Nanobody variants against ribosomal protein uS10

The target is uS10, a protein of the small ribosomal subunit. The site lies mostly near its C-terminus, where a helix, a loop and the last strand present a largely hydrophobic surface beside exposed backbone.

Target sequence: MGKQKIRIKLKGFDHKVLDQSAQQIVEALERTGAVISGPVPLPTQIKKYSVIRASFIDKDSQEQFEVRTHKRLIDIVETTSKTIDSLTSLNMPAGVSIDIKL

Starting nanobody (VHH): QVQLVESGGGLVQAGGSLRLSCAASGRTDSILLMAWFRRAPGKEREFVAAILWEGDPTYYTDSVKGRFTISRDHAKNTVSLQMNSLRPEDTAVYYCAALAAKVSPGGALISWGQGTRVTVSA

Folding the sequences together gives this model.
């Protein structure tokens, strides 16, 4: 009789907001007696962009920008009915996205 | 977002049966699971049952195991709760809920229906 694991992945551009959100989720879930693994940082996704300004012709005058996506992983190892109830009370701040897999 | 509409509530005698239904519409392609909760007068909302939208596992609170059955119908985008052997303590407003698999910033993780009242008379 296998129990369904729940994997929660959090993503955001602001690591401080992301860490605060991850901690709030863990604390809420632990209060229900759930067995939690994490939060674990995953590798930061870095996308780099080069933009050539209209007044510049050669590549040495390019501007570079980067977008960093920070990631955190939380696993619920043992899910109870109280765990489902706790998920209903979670609030997502602006700037954080969540991906939940069973 | 997912919109949820419950139906099937009503008055029933103890020992009787009732079937609740919840129709989902909107962005149903991102539903992870559907659930029923209930709130009795003067009490906190409690979990009743849940079913994965894809897959087989179901979950029940102990007080309803063996009496309640949750099921889903993908063709109609509905989830149902068959309630047998009803007791006066099952009297509550029953809420359908949907848990999203992915939530954009500022979005809601849980969508709730408006509720349907079930009254079980002695």

All structures and binding outcomes here are computed, and none is measured. Residues are numbered sequentially along each chain, not by an antibody scheme. Each variant is made from the parent, the best design up to that point.

The first variant combines L99F and L109V in CDR3, where the leucines rest against target L87 and L90, respectively. When these edits are introduced into the starting design, predicted binding declines. The model cannot place this variant reliably, so there are no contacts to explain the result, and neither edit can be blamed alone.

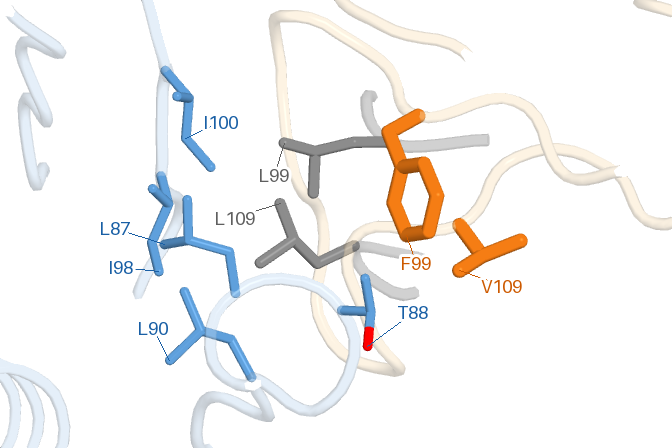
L99F and L109V near target L87, T88, L90, I98 and I100, with old side chains gray, new ones orange and target residues blue. In every panel, a dashed line is a polar contact in that particular model; only those that persist from model to model count as bonds in the text.

L32F changes a CDR1 leucine that touches target I100 and L102. With this edit, predicted binding gets much better, and the variant becomes the parent. F32 keeps both contacts and adds target I6 and K101. The larger ring probably covers more of the hydrophobic patch where the target's first and last strands meet.

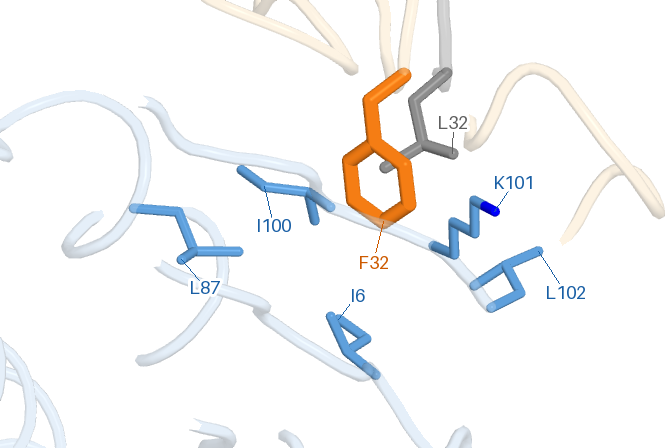
L32F beside target I6, L87, I100, K101 and L102.

I110T replaces a CDR3 isoleucine lying against target T88. With I110T, the binder is expected to hold the target more firmly, and the edit is carried forward. T110 still touches target T88 and now hydrogen bonds to its backbone, while binder L99 gains contact with target I100. Threonine likely suits this spot because it keeps a branched shape and adds a hydroxyl.

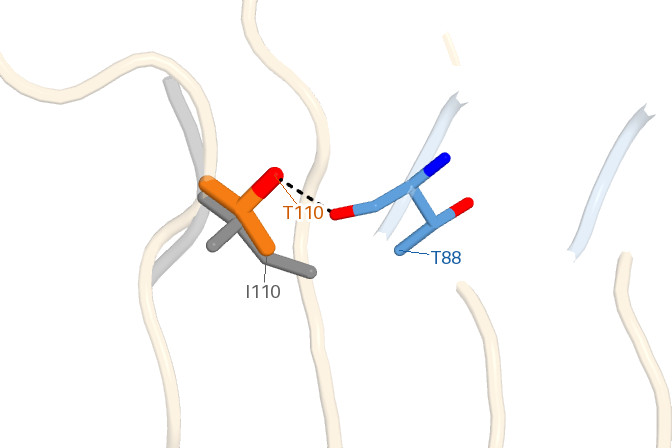
I110T beside target T88.

A101W alters a CDR3 alanine whose backbone hydrogen bonds to that of target I100. Modelling places the variant far below the parent. The backbone bond survives, and binder G106 and G107 gain backbone bonds to target P93 and M92. However, binder F32 loses target K101, binder L99 loses target I100, and binder V103 trades target M92 for I98. The indole may shift the loop at the expense of nearby packing.

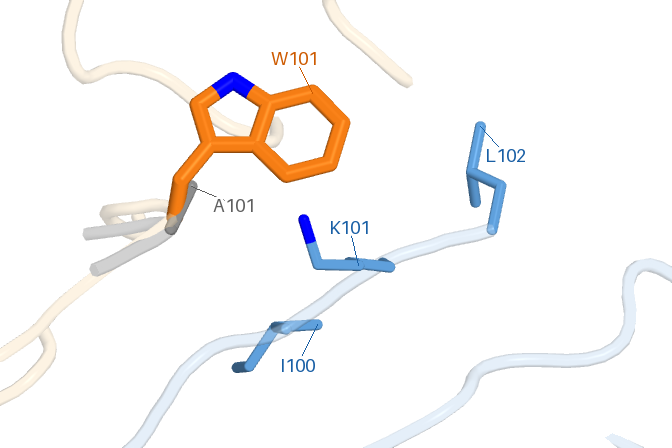
A101W beside target I100, K101 and L102.

The next variant pairs L52Y with A101V. L52, in CDR2, touches target Q4 and L102, and A101 has its backbone bond to target I100. Compared with the parent, the variant ranks much lower for predicted binding. Y52 adds target I6 and V101 keeps the backbone bond, while binder L99 moves off target I100 and gains T88. The contacts do not explain so large a drop, and the edits' effects cannot be separated.

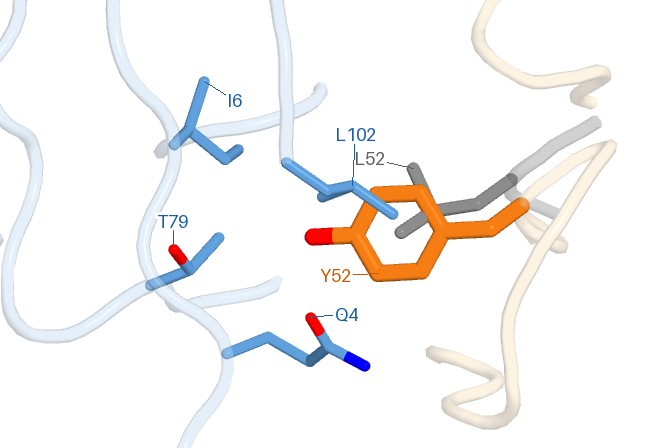
L52Y beside target Q4, I6, T79 and L102.

A101L puts leucine in place of the alanine paired with target I100. Once it is in the sequence, predicted affinity is much lower. The backbone pairing persists and CDR3 picks up other contacts, but binder F32, Y59 and L99 lose their packing against target K101, T80 and I100, respectively. As with tryptophan, the cost may lie in disturbing other parts of the interface.

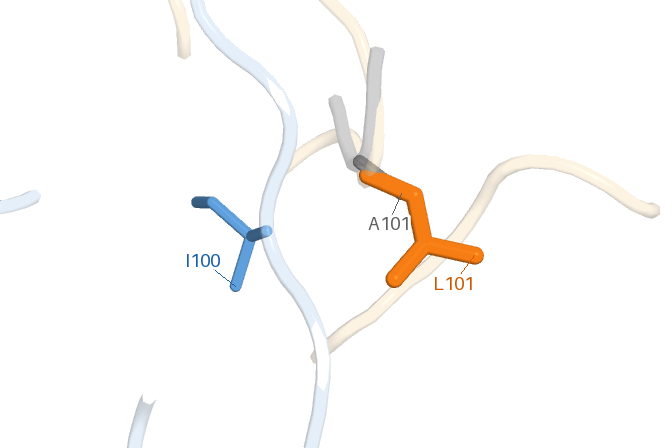
A101L beside target I100.

A100M and A101F change adjacent CDR3 alanines, the first grazing target I100 and the second bonded to its backbone. When both enter the parent, predicted binding declines sharply. M100 remains only marginally in contact, and F101 makes just the existing backbone bond. Binder F32 loses target K101, and binder V103 exchanges target M92 for I98. Neither larger side chain appears to find a pocket.

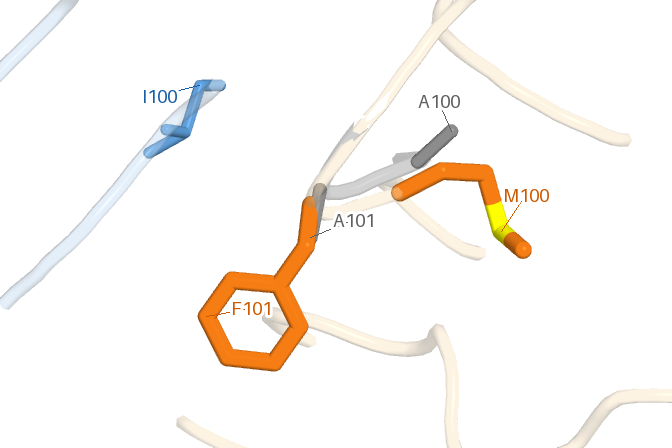
A100M and A101F beside target I100.

L52R puts a charged residue in place of the CDR2 leucine that meets target Q4 and L102. Here, computed binding gets much worse. R52 retains target L102 but loses Q4, and binder Y59 comes away from target T80. A long, charged side chain is probably a poor substitute for leucine's compact nonpolar surface.

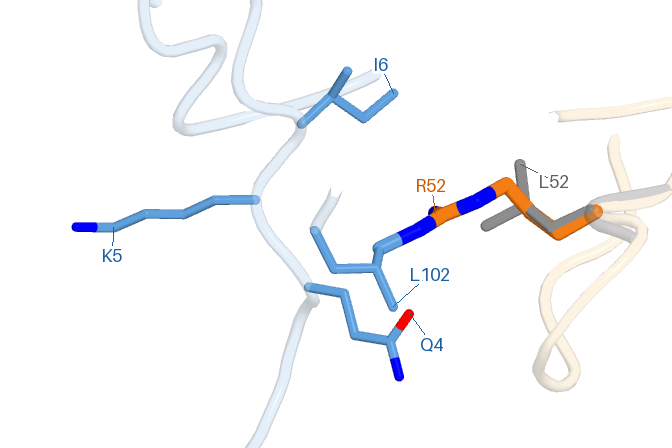
L52R beside target Q4, K5, I6 and L102.

Y59N and L109Y come together. Y59, in CDR2, hydrogen bonds to target T79 and lies along T80, S81 and I84, while binder L109 touches target L90. With these edits, the binder is predicted to hold the target far less firmly. No dependable model of the complex emerges, so the cause is uncertain. Losing the ring at position 59 and crowding at position 109 are both possibilities.

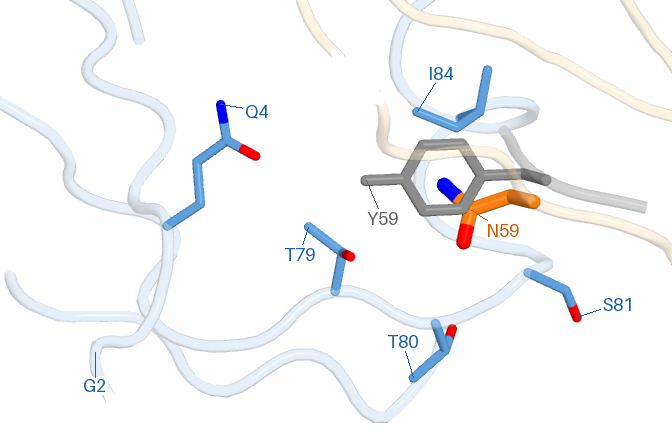
Y59N near target G2, Q4, T79, T80, S81 and I84.

S104L changes a CDR3 serine that only brushes target M92, V96 and S97. The prediction puts it about level with the parent, and the edit is not kept. L104 makes the same faint contacts, which suggests that this side chain has little part in the interface.

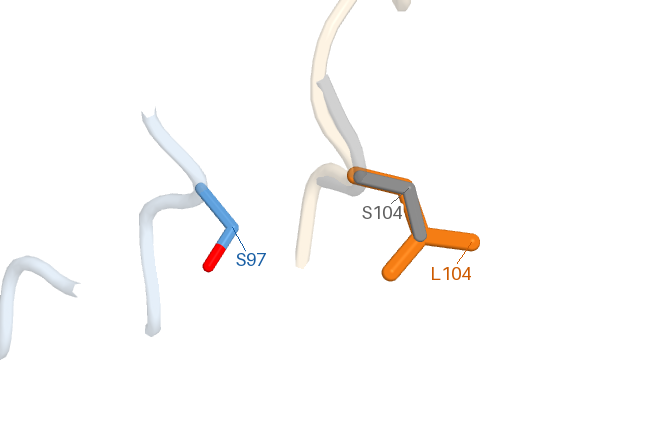
S104L beside target S97.

A101F now appears alone, at the alanine bonded to the backbone of target I100. Against the parent, it ranks far lower for predicted binding. The bond remains and binder G106 and G107 gain backbone bonds, but binder F32, Y59 and L99 lose the same contacts as with A101L. Phenylalanine is thus enough to cause a large drop without A100M, perhaps by disturbing that packing.

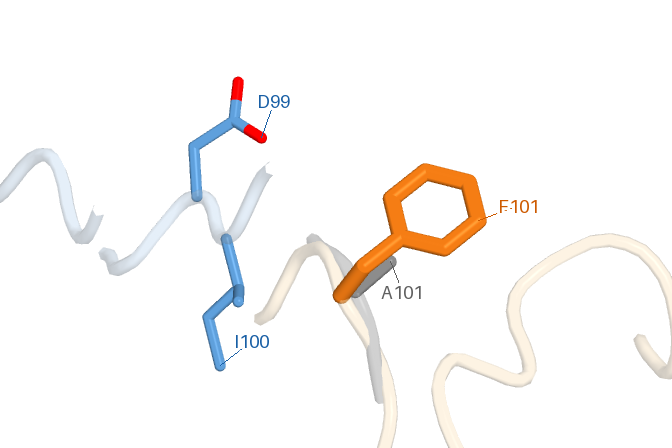
A101F beside target D99 and I100.

G107A adds a methyl group to a CDR3 glycine in light contact with target M92. Once it is in place, affinity is expected to be lower. A107 has no lasting contact with the target, binder L99 loses target I100, and binder V103 moves from target M92 to I98. The loop may need glycine's backbone freedom here.

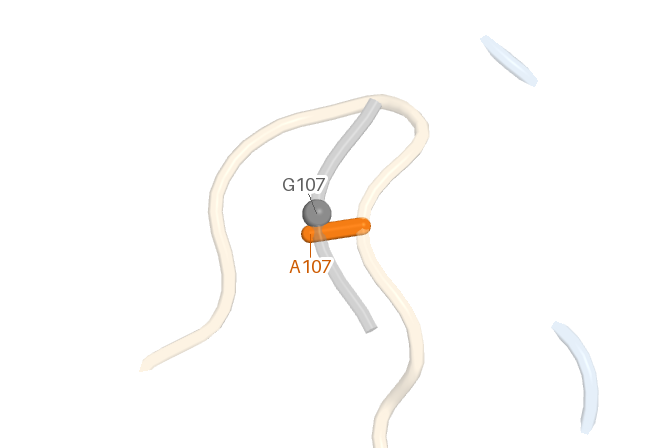
G107A, with no target residue close enough to be drawn.

Y59L replaces the tyrosine that bonds to target T79 and covers T80, S81 and I84. When it is introduced into the parent, modelled binding declines steeply. L59 loses all of these contacts and touches target M1 instead. Hydrophobicity alone seems insufficient, as leucine offers neither a flat ring to lay against the start of the helix nor a hydroxyl.

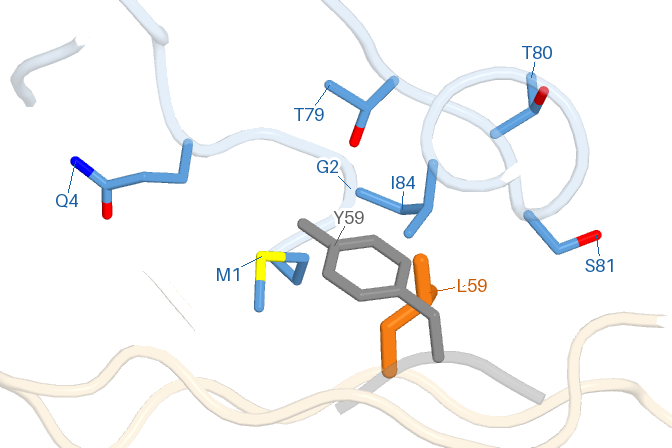
Y59L with target residues including M1, T79, T80, S81 and I84.

G55A and P105Y alter separate loops. G55, in CDR2, has no stable target contact, while P105, in CDR3, sits against target G95, V96 and S97. For this pair, predicted binding gets better, and both edits pass into the parent. A55 lightly touches target Q4 and L102. Y105 packs against target F13 and G95, and its backbone hydrogen bonds to target G95, V96 and S97. Binder G106 and G107 gain backbone bonds to target V96 and M92, although binder L99 and V103 lose target I100 and M92. Replacing proline frees a backbone NH and may let the loop pair more closely with the target, but neither edit is tested alone.

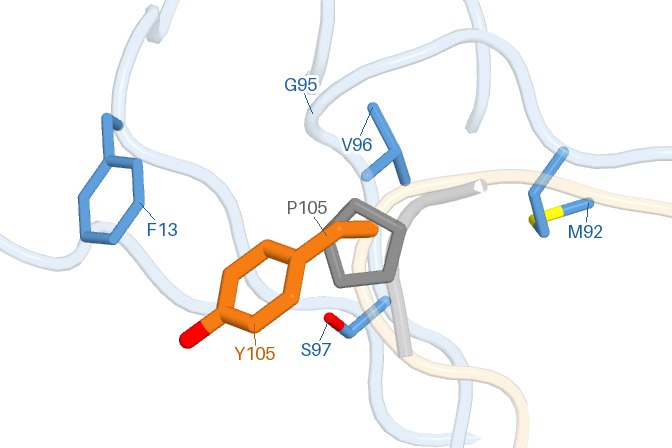
P105Y beside target F13, M92, G95, V96 and S97.

A101G removes the methyl group from the alanine paired with target I100. Modelling places it roughly level with the new parent, which stays unchanged. G101 keeps the backbone bond, so the methyl group probably contributes little.

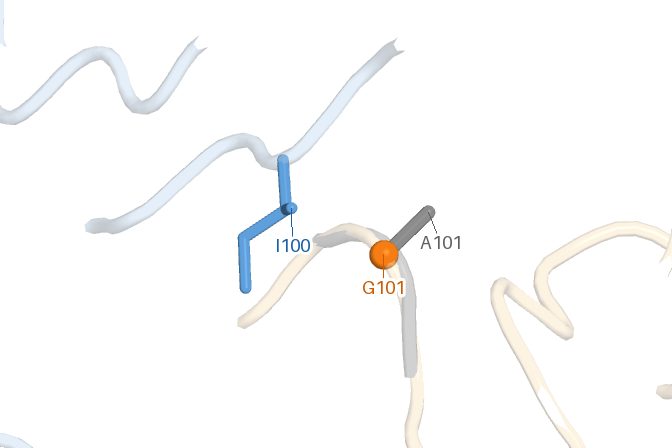
A101G beside target I100.

A101R puts a long, charged side chain at the same position opposite target I100. Compared with the parent, the variant ranks about equally for predicted binding and is not carried forward. The backbone bond holds, while binder Y59 and L109 lose target T80 and M92. Size alone therefore cannot explain the earlier results at position 101. Flexible arginine may reach solvent more readily than bulky hydrophobic residues, or the parent carrying G55A and P105Y may be more tolerant.

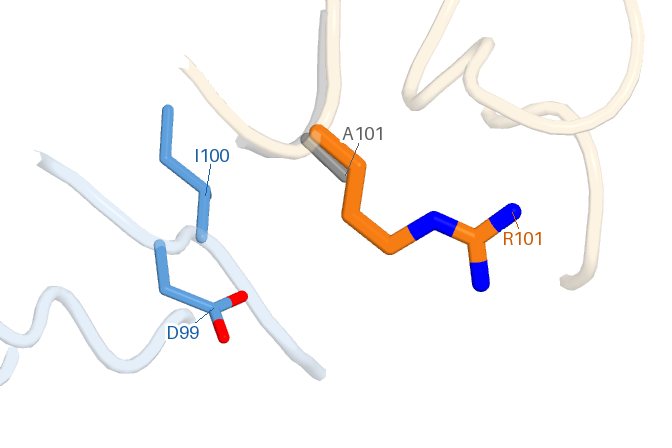
A101R beside target D99 and I100.

The best design overall carries L32F, G55A, P105Y and I110T. It ranks far above the start for predicted binding, and its interface is modelled with confidence.

Final sequence: QVQLVESGGGLVQAGGSLRLSCAASGRTDSIFLMAWFRRAPGKEREFVAAILWEADPTYYTDSVKGRFTISRDHAKNTVSLQMNSLRPEDTAVYYCAALAAKVSYGGALTSWGQGTRVTVSA

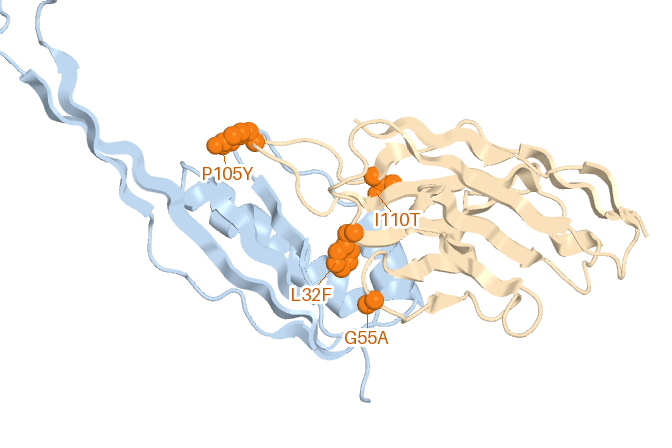
The final complex, with the target pale blue, the binder pale orange and the side chains that differ from the start as orange spheres.

The predictions favor a binder whose CDR3 pairs with the target's backbone from L90 to I100, through binder positions 101, 103, 105 to 107 and 109. Within that loop, they favor glycine at 107, threonine at 110 to bond with the backbone of target T88, and tyrosine at 105 reaching target F13, at least alongside alanine at 55. Alanine suffices at 101, where glycine and arginine are tolerated in the final design, and leucine at 104 makes little difference.

Around the loop, they favor phenylalanine at binder position 32 against target I6, I100 and L102, tyrosine at 59 against the start of the helix, and leucine at 52. Leucines at 99 and 109 are worth keeping, though they are changed only in paired edits. The changes predicted to cost binding, and so best avoided, are bulky hydrophobic residues at 101, arginine at 52, loss of the tyrosine at 59 and alanine at 107.